# A minibinder against a DUF2132 domain-containing protein

Our starting design is a helical minibinder of 94 residues that lays its third and fourth helices against the target, a DUF2132 domain-containing protein. Every structure and outcome here is a computed prediction, and no binding has been measured.

Target sequence: MSKEQPNNPLHGIKLATILEELYLEYGWEELGYALNINAFKNNPTYKSSLKFLRTTPWAREKVEKFYLKNMID

Starting binder: SRELIAAARRALDELLEMIIRADPSLAGGFGREFNRLVDEFINLLRAGASAEALEAVLRKLFRLAKEYGKPPGIESSAIAEQIREAREYAAELQ

Here is the predicted structure of the unmutated complex.
Amino acid sequence: MSKEQPNNPLHGIKLATILEELYLEYGWEELGYALNINAFKNNPTYKSSLKFLRTTPWAREKVEKFYLKNMID
Amino acid sequence: SRELIAAARRALDELLEMIIRADPSLAGGFGREFNRLVDEFINLLRAGASAEALEAVLRKLFRLAKEYGKPPGIESSAIAEQIREAREYAAELQ
């Protein structure tokens, strides 16, 4: 069964752009707290965080869900 | 290098132009403040400032661009993408 809904709001938005927008809006400290992702709490950089999300499906899913819930306007 | 710095500036200038195109009345006060922040970013980049200092200015640019660009219809993801391009050029310099 596909996870995708007919109106997937992430269609066409790159993970890199999602992460950038979340960082610009919240900063690493707030994101780490809100998502409970230790990689965002321990000396994160944009590059290291993006690599982590690309290799860690559970973290990517948390980030994408948070973006959909909080950033879609 | 000067090429990377110019590319970073161009990405941010394109963001300003995108917003001004959507609402030309913003060329005055908003445009001046945006340009001031771009100049600050570029000066810090030339000076080899820390990633933290550079990122603080990018966050100010994002907030300003969102405040003025959202009403005429510029999506926040489009704003973030232009800032991401500037970040990529700045990161390549370091």

On binder helix 3, E55 hydrogen-bonds to target Y23, R59 to the backbone of target L24, and F62 rests against target E21, L24 and E25. Binder K66 and K70 form salt bridges with target E25 and D73, respectively.

On binder helix 4, S76 and A80 meet target E21, E81 hydrogen-bonds to target T17, and I83 leans on target L24. Binder R84 and R87 lie against target E20 and Y46.

Each round mutates the reference, meaning the best design so far, and is compared with it.

## Round 1: R59Y/R84Y

Q: In your opinion, does R59Y/R84Y push affinity up or down?

A: Far down, by prediction, and the binder can no longer be placed reliably. In the reference, R59 bonds to the target backbone and R84 spans target A16, E20 and Y46. Rigid, neutral rings may substitute poorly for flexible cations on this acidic surface.

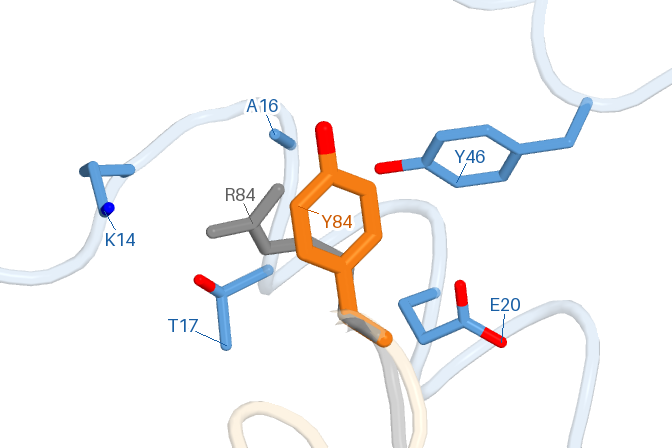
R84Y, overlaid on the earlier pose, near target K14, A16, T17, E20 and Y46, with the old side chain gray, the new orange and the target blue. Each close-up shows one of several predicted models, with close polar atoms joined by dashes; the text goes by what most predictions agree on, which may be fewer bonds.

## Round 2: L58Y/E75R

Q: Would you expect L58Y/E75R to destabilise the complex?

A: No, it is predicted to be stabilised, and both mutations enter the reference. Y58 on helix 3 only grazes target L24, as leucine does. Loop residue 75, previously without a lasting contact, now brushes target D73. Reversing a negative charge near that aspartate may help, but such faint contacts cannot settle which mutation matters.

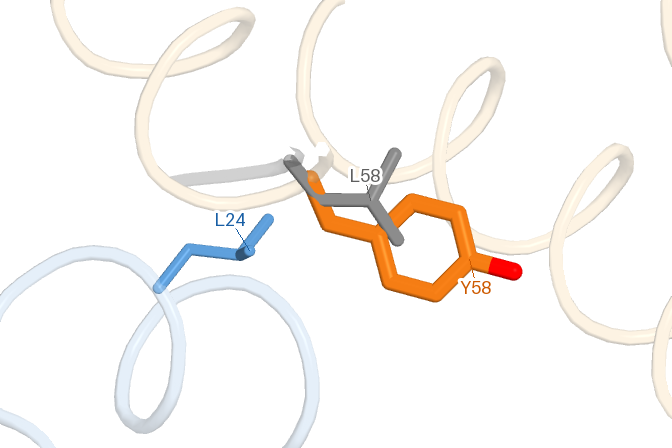
L58Y beside target L24.

## Round 3: R75N/I83E

Q: If R75N/I83E were made, would binding suffer?

A: Yes, predicted binding suffers badly, with no dependable bound arrangement. R75 only skims target D73, whereas I83 makes a hydrophobic contact with target L24. Burying a carboxylate against leucine is plausibly the larger cost.

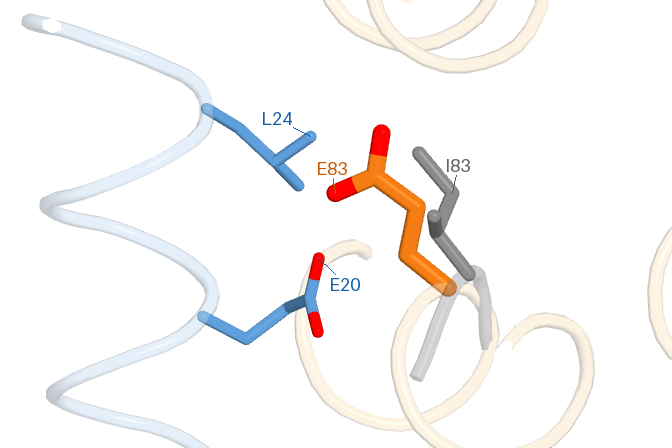
I83E, overlaid on the earlier pose, near target E20 and L24.

## Round 4: R59F/K66E

Q: Suppose our budget covers only variants that improve binding. Does R59F/K66E qualify?

A: It doesn't; modelled binding falls steeply and the docking becomes uncertain. Phenylalanine cannot supply R59's hydrogen bond to the target L24 backbone, and K66E puts an acid where lysine pairs with target E25. Either could loosen helix 3.

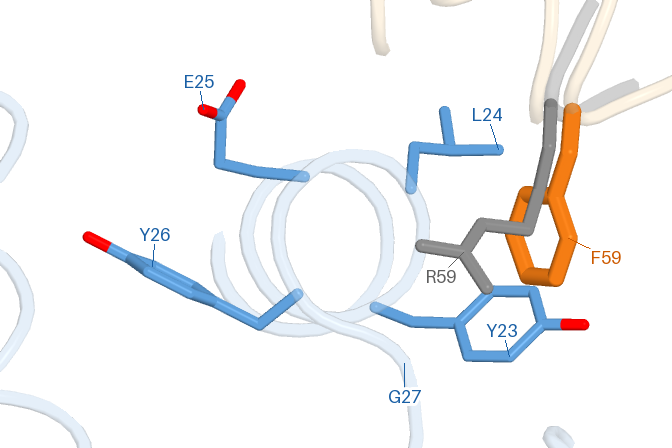
R59F, overlaid on the earlier pose, near target Y23, L24 and E25.

## Round 5: E55W/R59Y

Q: In which direction does E55W/R59Y push binding?

A: Sharply downward in the prediction, leaving no trustworthy placement. Both original residues touch target Y23, and both make hydrogen bonds. Aromatic rings might seem natural partners for a tyrosine, but here they probably sacrifice those bonds and add awkward bulk.

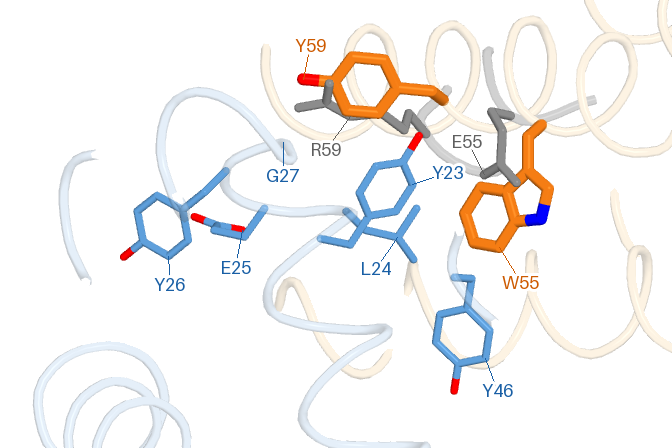
E55W/R59Y with target Y23, L24 and Y46.

## Round 6: Y58F/R84I

Q: Would Y58F/R84I be a gain or a loss for binding?

A: A large predicted loss. F58 still grazes target L24. I84 keeps target A16 and E20 but trades Y46 for T17. Nearby, binder E81 touches target T17 without its hydrogen bond, and binder R87 stops packing against target E20. Arginine's reach may support this whole patch, despite the like charge of target K14.

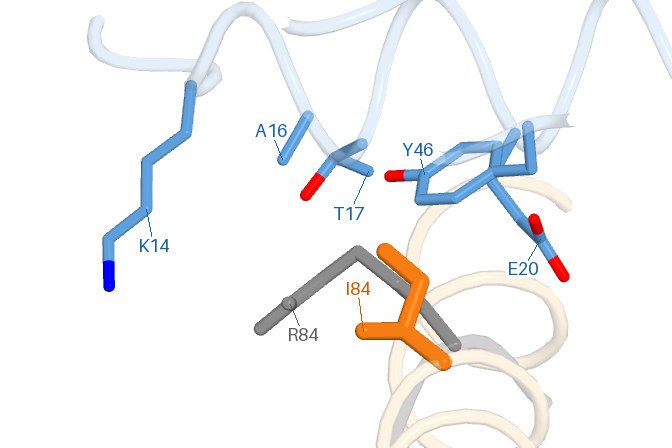
R84I among target K14, A16, T17, E20 and Y46.

## Round 7: E55Q/E81A

Q: What is your view: does E55Q/E81A raise affinity or lower it?

A: It greatly lowers predicted affinity, and no clear binding mode emerges. Glutamine could in principle keep E55's hydrogen bond to target Y23, but alanine cannot keep E81's to target T17. That makes E81A a suspect, though E55's charge may matter too.

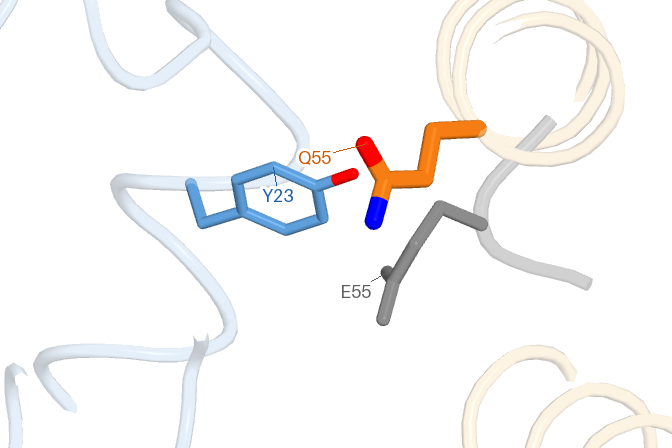
E55Q beside target Y23.

## Round 8: E55Q/F62M/S77N/R84A

Q: Should E55Q/F62M/S77N/R84A destabilise the complex?

A: Yes, severe destabilisation is predicted, with the binder's position in doubt. Methionine removes the ring lying against target L24 and E25, and alanine is too short to cover R84's patch. S77 bonds to target E21 through its backbone, which asparagine retains, so lost packing seems a likelier cause.

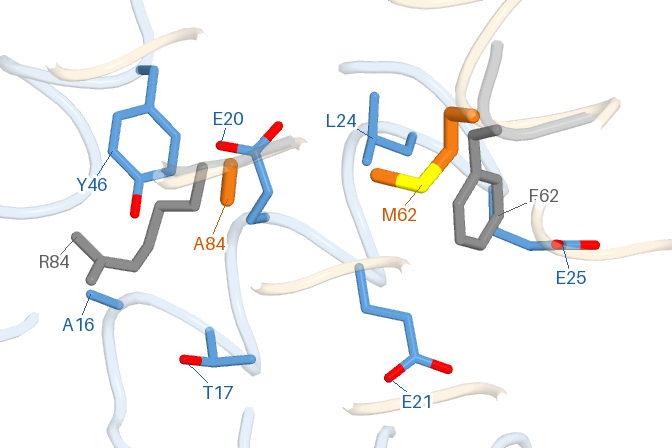
F62M/R84A, overlaid on the earlier pose, near target A16, E20, L24, E25 and Y46.

## Round 9: R59M/R75A/S76K/A80K

Q: Would binding suffer under R59M/R75A/S76K/A80K?

A: Yes, computed binding suffers heavily, and no convincing complex forms. In the reference, S76 hydrogen-bonds to target D73 and A80 sits against target E21. Lysines complement those acids in charge but may be too long to fit. R59's hydrogen bond to the target is also given up.

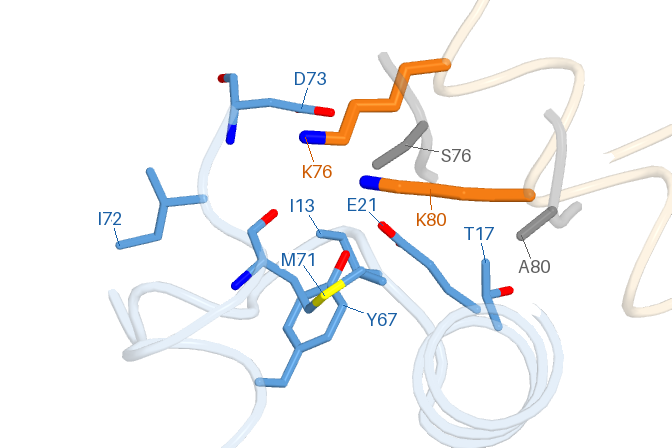
S76K/A80K, overlaid on the earlier pose, near target T17, E21, M71 and D73.

## Round 10: L54P/F62Y/Y68P/A91E

Q: If we can afford only improved binders, does L54P/F62Y/Y68P/A91E qualify?

A: It qualifies; predicted binding goes up, and all four mutations join the reference. Y62 keeps the ring against target L24 and E25, gives up contact with E21, and adds a hydrogen bond to E25. E91 newly brushes target K47, while positions 54 and 68 stay off the interface. The added hydroxyl is an appealing explanation, but its effect is not isolated.

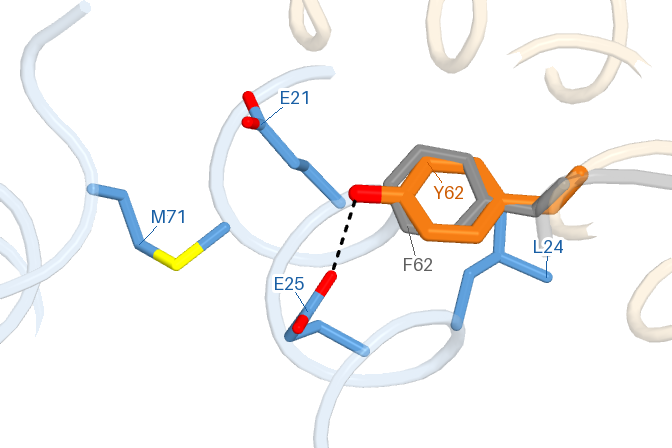
F62Y with target E21, L24, E25 and M71.

## Round 11: E55A/Y58W/R75Q/A80Y

Q: Which way does E55A/Y58W/R75Q/A80Y move binding?

A: Far downward, as modelled, with no reliable docking. A80 now nestles against target E20 and E21, where tyrosine probably lacks room, and E55A removes the hydrogen bond to target Y23. Positions 58 and 75 have only faint contacts to lose.

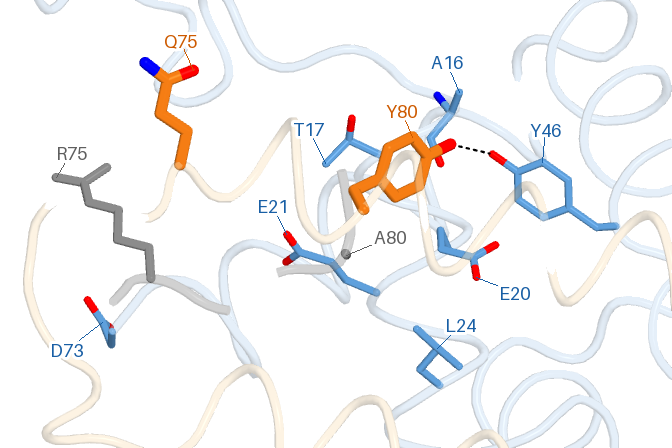
R75Q/A80Y with target E20, E21 and D73.

## Round 12: V38A/K66R/R75P/R87F

Q: Is V38A/K66R/R75P/R87F a gain or a loss?

A: A heavy loss in predicted binding, leaving the bound geometry unresolved. Phenylalanine cannot reproduce R87's salt bridge with target E20, whereas K66R at least keeps the charge facing target E25. Proline may also distort the loop, and V38A, off the interface in helix 2, could affect the fold.

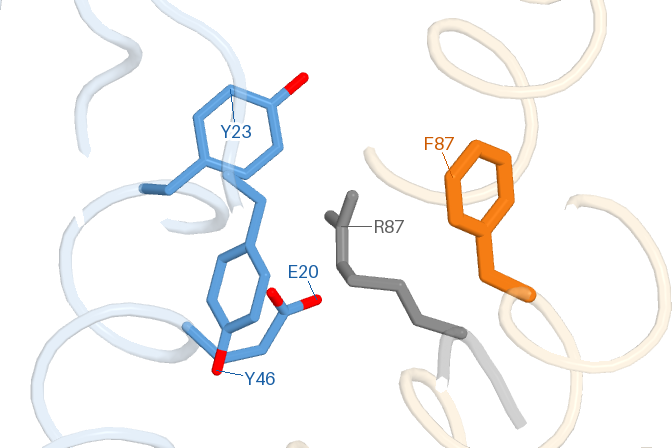
R87F near target E20, Y23 and Y46.

## Round 13: Y62F/A80V/R87F/E88D

Q: Would you say Y62F/A80V/R87F/E88D sends affinity up or down?

A: Well down, by prediction, and the binder finds no clear seat. Y62F deletes the hydroxyl bonded to target E25, but earlier references dock with phenylalanine there. Crowding by V80 or loss of R87's salt bridge seems likelier to matter. E88 has no lasting target contact.

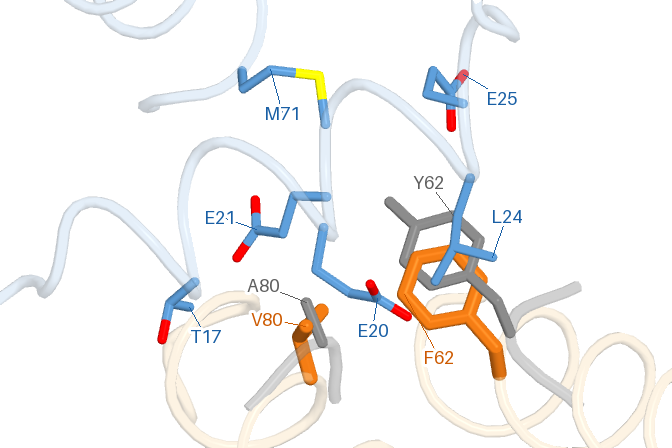
Y62F/A80V with target E20, E21, L24 and E25.

## Round 14: E55M/R63V/E81H/R84N

Q: Do you expect E55M/R63V/E81H/R84N to make the complex less stable?

A: Yes, it is predicted to be far less stable, without a credible bound structure. In this reference, E81 pairs with target K14 as well as bonding to T17, and histidine lacks the negative charge for that. M55 and N84 probably forfeit a hydrogen bond and reach, respectively. R63 lies off the interface.

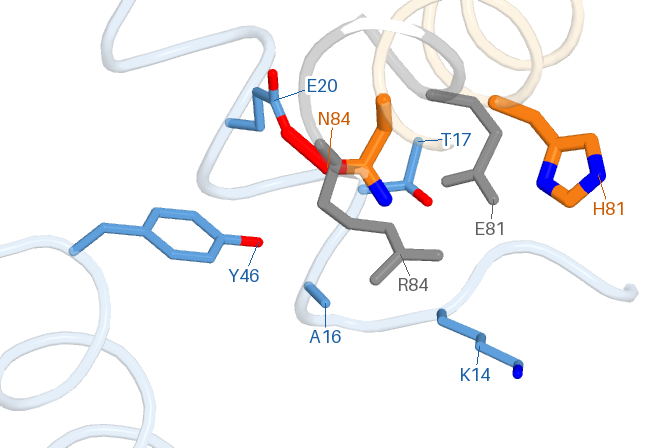
E81H/R84N near target K14, T17, E20 and Y46.

## Round 15: L61I/G69A

Q: If we made L61I/G69A, would binding suffer?

A: Yes, modelled binding is weaker. Neither position, in helix 3 and the following loop, holds a target contact before or after. Yet binder Y58 gains a hydrogen bond to target E20 and packing against E20 and L24, while binder S76, A80 and E81 lose interactions with target E21, E20 and T17, respectively. The helices may be shifting at helix 4's expense.

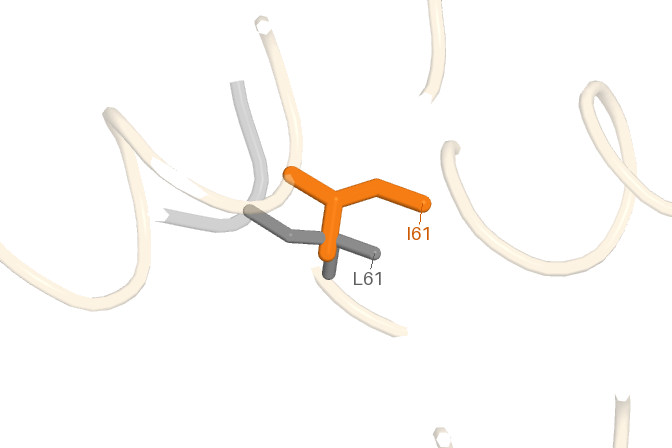
L61I, with no target residue close enough to show.

## Round 16: A27S/E67K

Q: On a budget reserved for better binding, does A27S/E67K make the cut?

A: It doesn't; predicted binding is about flat, so the reference stands. Position 27 in helix 2 and position 67 in helix 3 engage the target neither before nor after. Added positive charge seems to offer little without a partner.

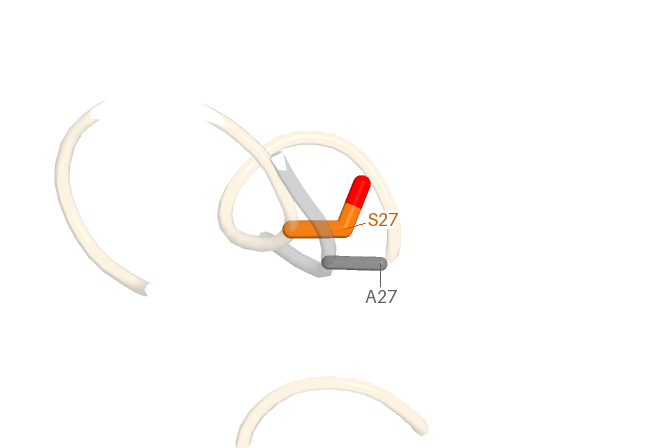
A27S, with no target residue near enough to draw.

## Round 17: E55L/K66E/R75A/E81Y

Q: Where does E55L/K66E/R75A/E81Y take binding?

A: Steeply downward in the prediction, with no well-defined placement. The mutations remove the groups that bond to target Y23 and form salt bridges with target E25 and K14, along with a light touch on target D73. Binder E66 may also repel target E25.

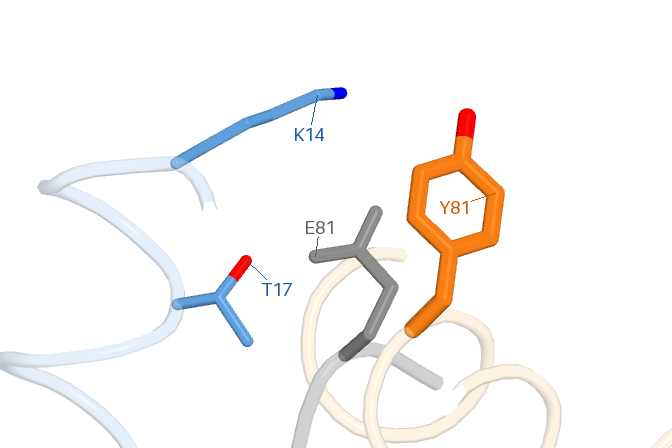
E81Y, overlaid on the earlier pose, near target K14 and T17.

## Round 18: E55L/S77N/R84T/R87M

Q: Does binding gain or lose from E55L/S77N/R84T/R87M?

A: It is predicted to lose greatly, and the binder's position is again uncertain. Both arginines covering target E20 and Y46 become shorter and neutral, and L55 cannot hydrogen-bond to target Y23. Both contacting helices probably lose their grip.

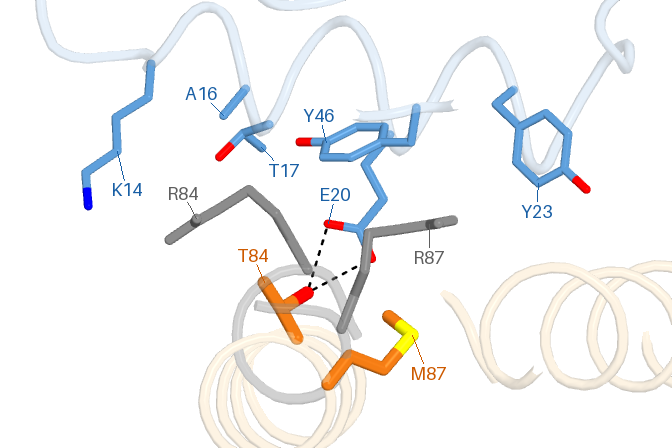
R84T/R87M with target A16, E20, Y23 and Y46.

## What this target wants

The best design is the round 10 reference, carrying L58Y/E75R and L54P/F62Y/Y68P/A91E. It is predicted to bind far better than the start, with a confidently modelled interface.

Final binder: SRELIAAARRALDELLEMIIRADPSLAGGFGREFNRLVDEFINLLRAGASAEAPEAVYRKLYRLAKEPGKPPGIRSSAIAEQIREAREYAEELQ

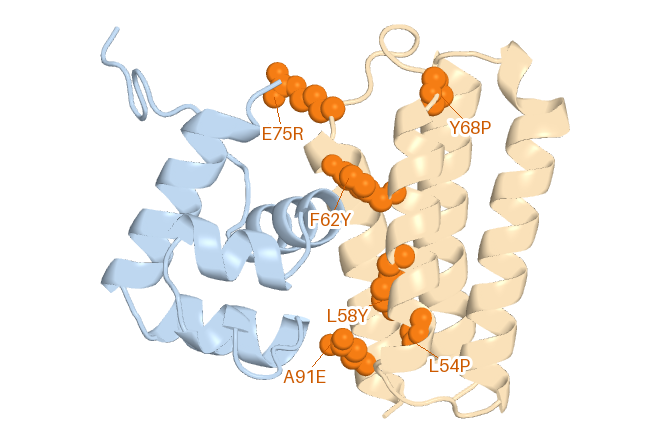
The final complex, with the target pale blue, the binder pale orange and side chains that differ from the start as orange spheres.

The predictions favor a hydrophobic contact with target L24, surrounded by matched polar groups. On binder helix 3, that means glutamate at 55 for target Y23, arginine at 59 for the target L24 backbone, and an aromatic ring at 62 with lysine at 66 for target E25. Tyrosine at 62 offers both packing and a hydrogen bond.

On helix 4, they favor small residues at 76, 77 and 80, glutamate at 81 for target K14 and T17, and hydrophobic isoleucine at 83 for target L24. Long, positive arginines at 84 and 87 cover target E20 and Y46.

They disfavor replacing the charged contacts with aromatic or aliphatic groups, adding bulk at 80, and placing acids at 66 or 83. Even mild mutations off the interface can disturb it. Because every round combines mutations, each preference at a single position remains an inference.